A tyrosine on one of the target's strands lay at the heart of this site, touched by all three binding loops of our starting nanobody. The target was a stonustoxin subunit alpha-like protein from Clupeocephala, possibly just one domain of it. Nothing here was measured: every structure and every outcome was computed.

Here was the target: SHQFTFDPNTVNKHIHLSERNRLATYTDTVQRYPDHPDRFDVYYQVLCGESVHGCCYWEVECNGDVGISVSYKHISRKGTDTKCLFGYNDQSWSLFCSSSRYSFRNNDMETDLPVFSRYSRIGVYVDHKAGTLSFYGVSDTMTLIQRVQTTFTQPLYPGFRLYSGSTVKLCDLTI

And here was the starting nanobody: EVQLVESGGGLVQAGGSLRLSCVASGIDIDDHLMAWYRQPPGNERDWVATIVFERIWYADSVKGRFTVSRDNAKNTLYLQMNSLEPEDTATYYCWDHSTQIWGQGTLVTVSS

Backbone model:
Amino acid sequence: SHQFTFDPNTVNKHIHLSERNRLATYTDTVQRYPDHPDRFDVYYQVLCGESVHGCCYWEVECNGDVGISVSYKHISRKGTDTKCLFGYNDQSWSLFCSSSRYSFRNNDMETDLPVFSRYSRIGVYVDHKAGTLSFYGVSDTMTLIQRVQTTFTQPLYPGFRLYSGSTVKLCDLTI
Amino acid sequence: EVQLVESGGGLVQAGGSLRLSCVASGIDIDDHLMAWYRQPPGNERDWVATIVFERIWYADSVKGRFTVSRDNAKNTLYLQMNSLEPEDTATYYCWDHSTQIWGQGTLVTVSS
Repeated sequence: SHQFTFDPNTVNKHIHLSERNRLATYTDTVQRYPDHPDRFDVYYQVLCGESVHGCCYWEVECNGDVGISVSYKHISRKGTDTKCLFGYNDQSWSLFCSSSRYSFRNNDMETDLPVFSRYSRIGVYVDHKAGTLSFYGVSDTMTLIQRVQTTFTQPLYPGFRLYSGSTVKLCDLTI
Repeated sequence: EVQLVESGGGLVQAGGSLRLSCVASGIDIDDHLMAWYRQPPGNERDWVATIVFERIWYADSVKGRFTVSRDNAKNTLYLQMNSLEPEDTATYYCWDHSTQIWGQGTLVTVSS
């Protein structure tokens, strides 16, 4: 199994990291993070510090509106344009999760997804060699939300966008 | 090329047990998301169970009776089926998520 943690060098200043960098919480209050070339300055986003190797599966617990993503490391960090925003460029793939809808976005092409049960826990599976990325709603059962077939040419990192009032927790699956 | 081959099906009386095997080639099953499905006669395929690393899920209809396991040395996925009921009669398939490949299936018939 794979363990991911949020990278404190990438986190936007409106996101508080806690629980050994496994819980990300949106805050209205600017957090005291040092300036860093890898920090997202504009969008409320964070990357994990660990890359996806081969096949990986991880789960996140979400409250509020969030984006659950994978991204190449070299995604832009500082601008106000879409090159920095998960799903709005060819460097990133993102599932938007809200109380009313799910949608998937890559390269600024959005796919609205059929309405189904609201999930607080989302599973993500990547097979880097095969170019497979899948999102699942996780409860007593496991329900496919979206499968994506593409080609991955660089290491992938889990990434997250937080909206006002939201939280994302990286679940510990090793117990 | 990826290949999945199921075996272990057969005729069994209600209350009995069977163990199905799915031998994989072309992938290492220990890190793949894989599933068992079944297709009852004249019906659509129904999900039975999914395994990815240490996470396993079961359909409500089989919880407590069926168990999924792996033998990584043999690159084999297993489905242990206990307390079989006539409603478990179906062709059982294993499936690999990454490749979308299905096995050819193994028939299980449970007589009353």

I'll number residues sequentially along each chain, rather than by an antibody convention, which makes that tyrosine Tyr125. The binder's CDR1 lay against it and the target's Cys55. CDR2 covered a largely hydrophobic patch of the target around Tyr57, Val138 and Met142, while CDR3 faced the more polar Asp127, Ser134 and Arg147. Each variant was built on the best design so far, which I'll call the parent sequence.

## Ser98 to Asp

We began in CDR3, where the binder's Ser98 hydrogen-bonded to the target's Tyr125 and Asp127. Next to the parent sequence, the Ser98 to Asp variant was predicted to bind far worse. It had no reliable placement on the target, but putting one carboxylate beside another, that of Asp127, probably caused repulsion.

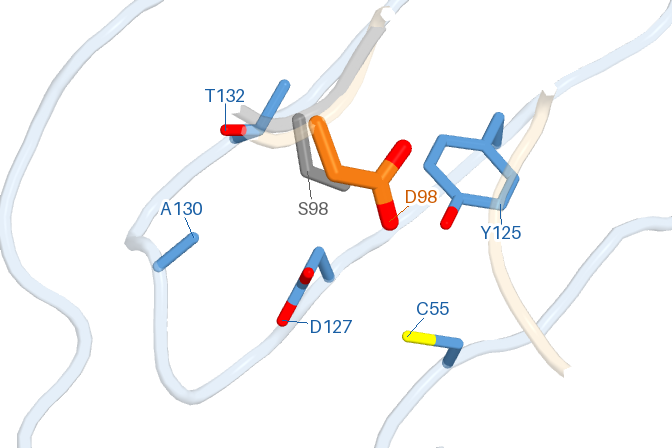
Ser98 to Asp, laid onto the parent's pose, with the old side chain gray, the new one orange, and target residues including Tyr125 and Asp127 blue. Dashes in these pictures mark polar contacts in a single prediction; the discussion ignores those that don't recur across predictions.

## Arg55 to Met

In CDR2, Arg55 formed a salt bridge with the target's Glu59 and rested on Leu173, though it also sat near the like-charged Arg121. Swapping it for Met came out as a probable impairment, and a large one. No trustworthy complex emerged. Presumably the salt bridge was worth more than any relief from repulsion.

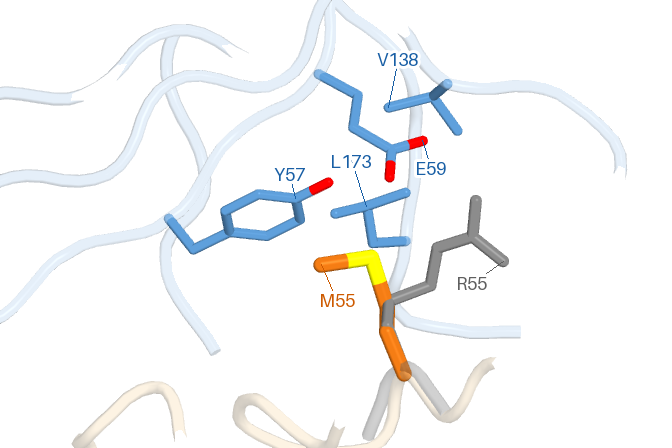
Arg55 to Met, laid onto the parent's pose, with the target's Tyr57, Glu59 and Leu173.

## Ser98 to Thr

Back at the binder's Ser98, Thr added a methyl beside the hydroxyl that bonded to the target's Tyr125 and Asp127. For this variant, expected binding was weaker than the parent's. Thr98 held on to Asp127 but lost Tyr125, and the binder's Asp31 lost its contacts with Cys55 and Tyr125. The branch may have been awkward to accommodate here.

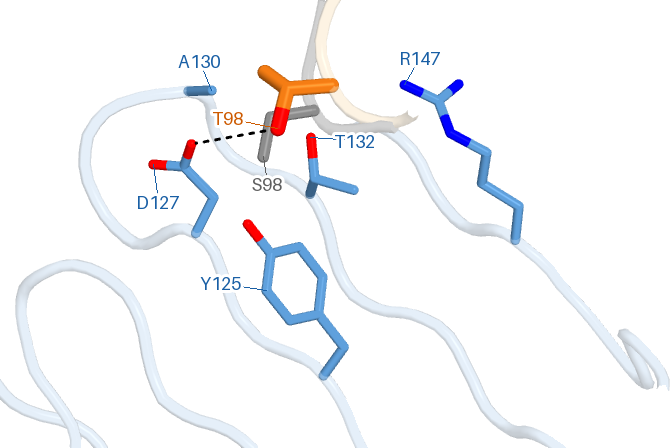
Ser98 to Thr, with the target's Tyr125, Asp127 and Thr132.

## Tyr58 to Glu

Tyr58, in CDR2, only grazed the target's Asp140. With Glu in its place, predicted binding went down sharply, and no dependable pose was found. Repulsion from Asp140 or lost support for the binder's own fold might have contributed, but so slight a contact hardly explained the drop.

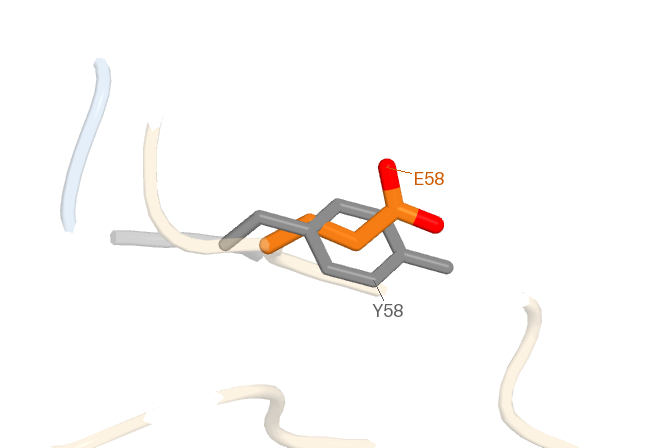
Tyr58 to Glu, with no target residue near enough to draw.

## Trp57 to Phe

The binder's Trp57 spread across the target's Tyr57, Val138, Thr141 and Met142. Checked computationally, the swap to Phe looked like an upgrade, and it entered the parent sequence. Phe57 kept those partners except Tyr57. Nearby, the binder's Arg55 settled against Glu59, while its Phe53 left the target's His2. A more compact aromatic ring may simply have fitted this patch better.

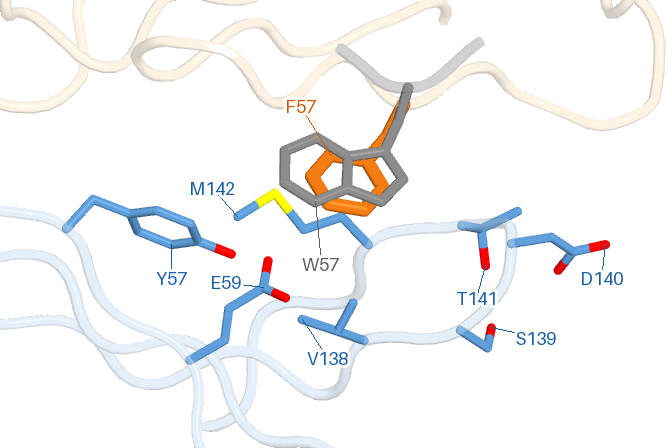
Trp57 to Phe, with the target's Tyr57, Val138, Thr141 and Met142.

## His97 to Glu

In CDR3, His97 lay against the target's Tyr125 and Arg147 and hydrogen-bonded to Ser134. Compared with the parent sequence, the His97 to Glu variant was modelled to bind better, so it was carried forward.

Glu97 kept those contacts and added a salt bridge to Arg147, a hydrogen bond to Tyr136 and contact with Thr132. Elsewhere, the binder's Leu33, Trp95 and Ser98 picked up the target's Met142, Arg147 and Thr132, respectively, while Asp31 lost its backbone hydrogen bond to Tyr125. Giving the arginine an opposite charge was the likeliest source of the gain.

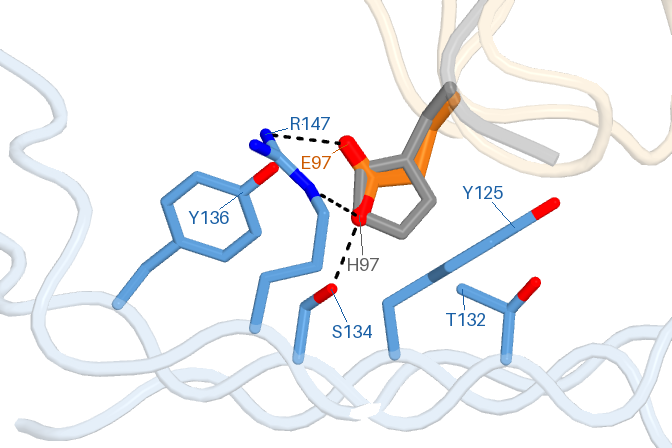
His97 to Glu, with the target's Tyr125, Ser134, Tyr136 and Arg147.

## Val52 to Leu

Val52 of CDR2 nestled against two target tyrosines, Tyr57 and Tyr125. For the Leu variant, binding was expected to be far weaker than the parent's. There was no convincing pose to inspect. Since both side chains are hydrophobic, I suspect the longer one ran out of room.

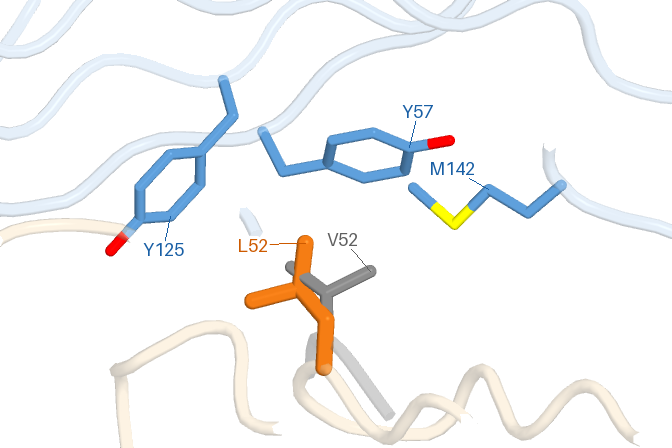
Val52 to Leu, with the target's Tyr57, Tyr125 and Met142.

## Ile56 to Lys

Ile56, also in CDR2, had no lasting contact with the target. On swapping it for Lys, computed binding went up, and this variant became the parent sequence. Lys56 found no steady partner either, and the binder's Arg55 lost its close packing against the target's Glu59. The contacts did not explain the gain, although lysine generally suits an exposed position.

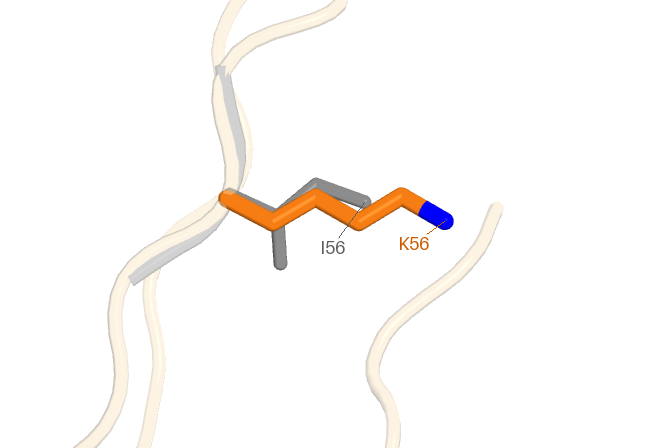
Ile56 to Lys, with no target residue close enough to show.

## Asp31 to Tyr

Over in CDR1, Asp31 rested against the target's Cys55. In the calculations, replacing it with Tyr looked like a downgrade. For all its size, Tyr31 only brushed Cys55 and Tyr125, suggesting that the ring found nowhere to settle.

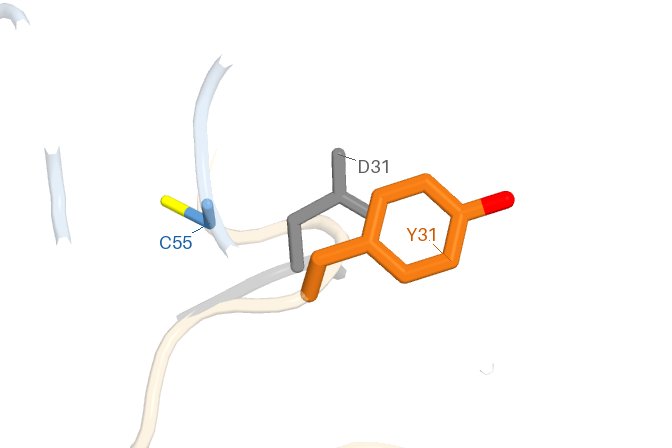
Asp31 to Tyr, with the target's Cys55.

## Asp31 to Asn

What about Asn, a neutral near-twin of the aspartate that met the target's Cys55? Beside the parent sequence, the Asp31 to Asn variant was predicted to bind worse. It too made only glancing contact with Cys55 and Tyr125. Bulk alone therefore could not account for both results. Perhaps the charge helped position the loop, though no salt bridge to the target was seen.

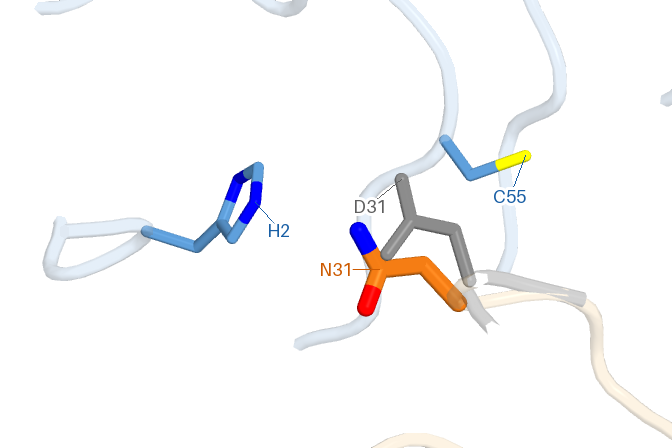
Asp31 to Asn, with the target's His2 and Cys55.

## Phe57 to Ile

The binder's Phe57 covered the target's Val138, Thr141 and Met142. Swapping it for Ile was computed to be a probable impairment. Ile57 reached only Met142. The binder's Arg55 also lost Leu173, and its framework Lys63 lost a salt bridge to Asp140. A short, branched side chain apparently could not span the patch as the ring had.

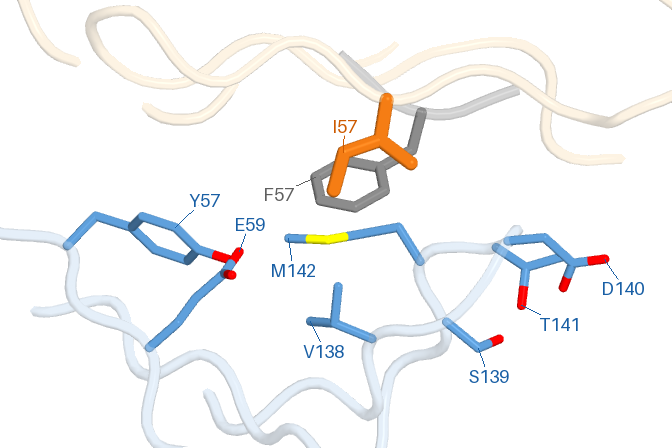
Phe57 to Ile, with the target's Val138, Asp140, Thr141 and Met142.

## Glu97 to Tyr

The binder's Glu97 paired with the target's Arg147, hydrogen-bonded to Ser134 and Tyr136, and leaned on Tyr125. With Tyr there, expected binding fell far below the parent's. Tyr97 touched Tyr125 and Ser134 and hydrogen-bonded to Arg147, but the salt bridge and the earlier hydrogen bonds were gone. The binder's Asp31, Trp47 and Thr50 lost contacts too, so the bulky, neutral ring may have unsettled the wider interface.

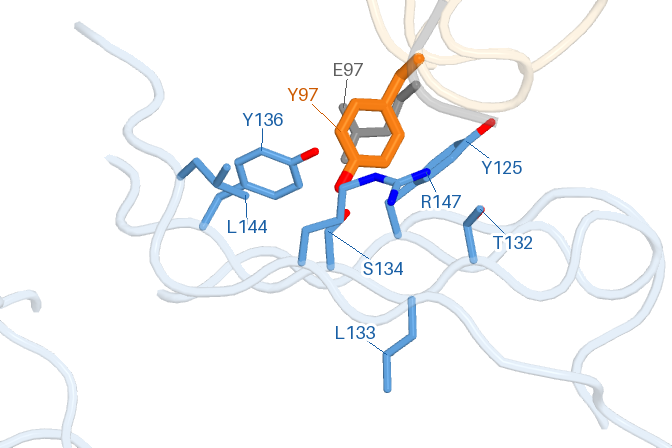
Glu97 to Tyr, with the target's Tyr125, Ser134, Tyr136 and Arg147.

## Phe57 to Leu

Next, Leu replaced the binder's Phe57 over the target's Val138, Thr141 and Met142. Predicted binding went down. Leu57 kept Thr141 and Met142 but missed Val138, and the binder's Arg55 again left Leu173. New framework contacts, from Trp47 to Met142 and from Lys63 to Asp140, seemingly could not make up for the ring's reach.

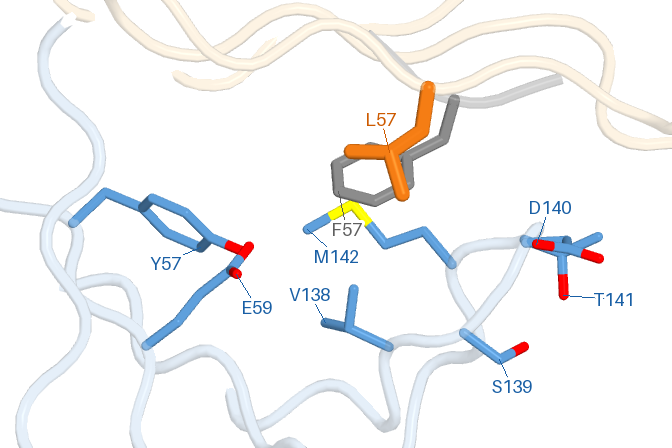
Phe57 to Leu, with the target's Val138, Thr141 and Met142.

## Glu54 to Leu

Glu54 in CDR2 had no regular partner on the target. When modelled, the swap to Leu looked like a wash, and the parent sequence stayed as it was. Leu54 did reach the target's Thr174, but a contact out near the end of the chain probably counted for little.

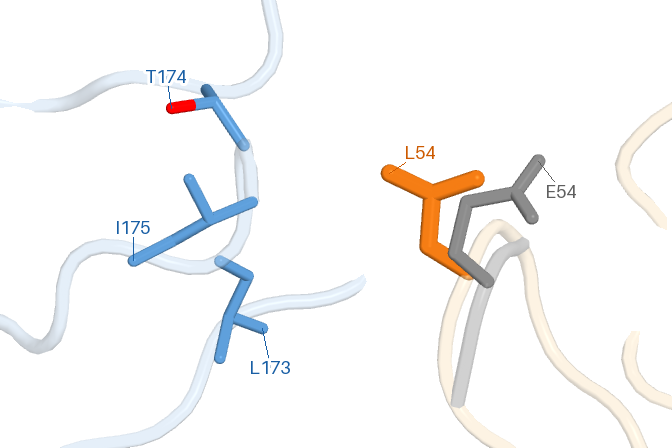
Glu54 to Leu, with the target's Leu173, Thr174 and Ile175.

## Glu97 to Lys

This swap reversed the charge of the binder's Glu97, the partner of the target's Arg147, Ser134 and Tyr136. Against the parent sequence, the Lys variant was predicted to bind far worse. It could not be placed with any certainty. Lysine likely repelled Arg147, consistent with a preference for an acid here.

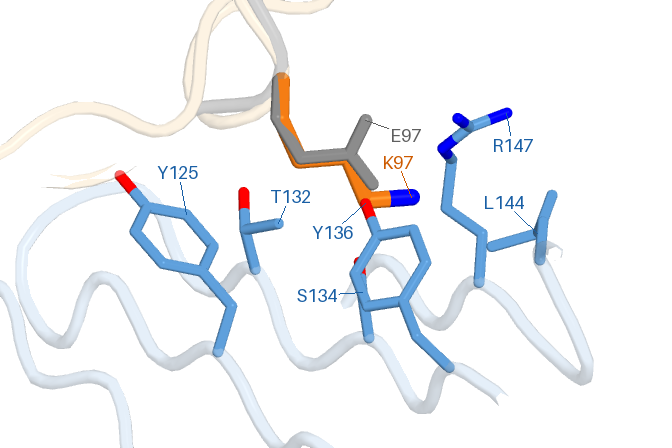
Glu97 to Lys, laid onto the parent's pose, with the target's Ser134, Tyr136 and Arg147.

## Val52 to Phe

Here Phe replaced the binder's Val52, setting a ring against the target's Tyr57 and Tyr125. The prediction was a severe impairment. Phe52 touched both tyrosines plus Tyr136 and Met142, but the whole binder shifted. Its Leu33 lost both packing and a backbone hydrogen bond with Tyr125, its Thr50 left Met142, and its Asp31 approached the like-charged Asp127, although its Phe53 and Glu54 gained contacts. As with Leu, the position seemed too tight for a larger side chain.

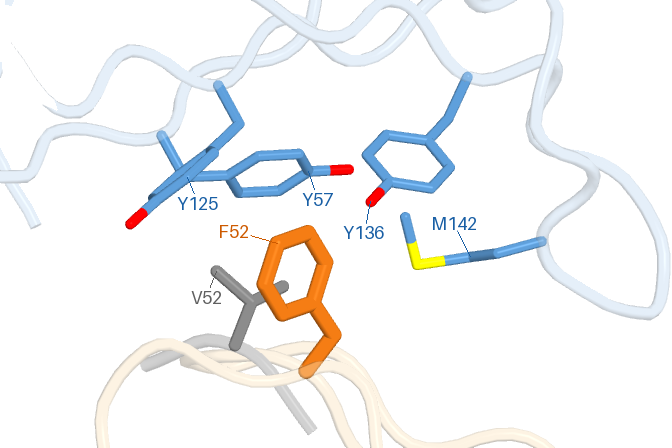
Val52 to Phe, with the target's Tyr57, Tyr125, Tyr136 and Met142.

## Phe57 to Met

Met brought a flexible chain to where the binder's Phe57 lay on the target's Val138, Thr141 and Met142. This variant was expected to bind more weakly than the parent sequence. Met57 touched Asp140, Thr141 and Met142. Just as with Ile and Leu, Val138 was missed and the binder's Arg55 lost Leu173, suggesting that the ring's shape mattered beyond hydrophobicity alone.

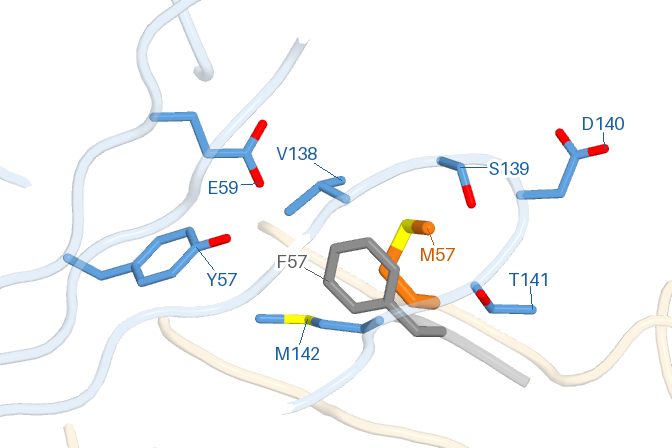
Phe57 to Met, with the target's Val138, Asp140, Thr141 and Met142.

## Phe53 to Lys

Phe53 of CDR2 lay across the target's Ser1, Cys56 and Tyr57. With the swap to Lys, modelled binding dropped. Lys53 traded that packing for a hydrogen bond to the backbone of the target's Cys55, and the binder's His32 replaced Asp31 against that cysteine. The polar contact was probably poor compensation for a broad aromatic surface.

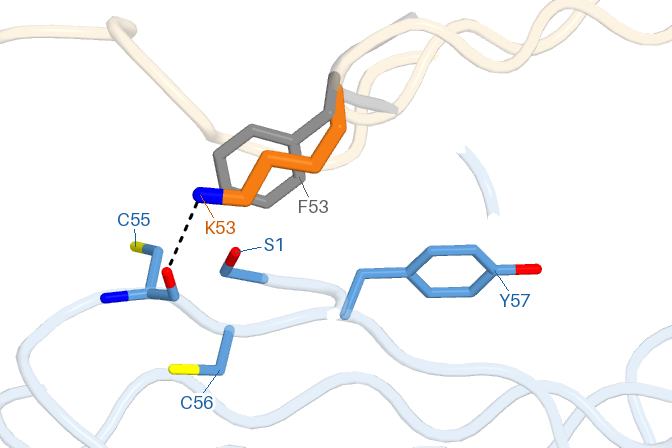
Phe53 to Lys, with the target's Ser1, Cys55, Cys56 and Tyr57.

## What the target asked of a binder

The best design overall carried three swaps: Ile56 to Lys, Trp57 to Phe and His97 to Glu. It was predicted to bind far better than the start, with a confidently modelled interface.

Its sequence was: EVQLVESGGGLVQAGGSLRLSCVASGIDIDDHLMAWYRQPPGNERDWVATIVFERKFYADSVKGRFTVSRDNAKNTLYLQMNSLEPEDTATYYCWDESTQIWGQGTLVTVSS

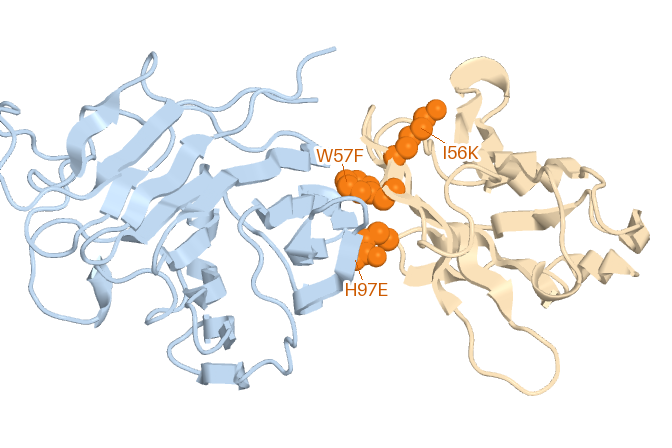
The whole final complex, with the target pale blue, the binder pale orange, and the changed side chains Lys56, Phe57 and Glu97 as orange spheres.

So what should you take away? In CDR3, the predictions favored an acid at 97, facing the target's Arg147, Ser134 and Tyr136, and a small serine at 98 for Tyr125 and Asp127. In CDR1, they preferred Asp31 against the target's Cys55, with Leu33, never varied, holding Tyr125 through packing and a backbone hydrogen bond.

In CDR2, they favored a compact valine at 52 against the target's tyrosines, Phe53 on Cys56 and Tyr57, Arg55 paired with Glu59, and a phenyl ring at 57 spanning Val138, Thr141 and Met142. They also preferred the binder's Lys56 and Tyr58, for reasons the contacts left unclear.

The changes to avoid, by these predictions, were extra bulk at 52, nonaromatic replacements at 53 and 57, loss of the positive charge at 55, an acid at 58 or 98, and a positive charge or a large neutral ring at 97.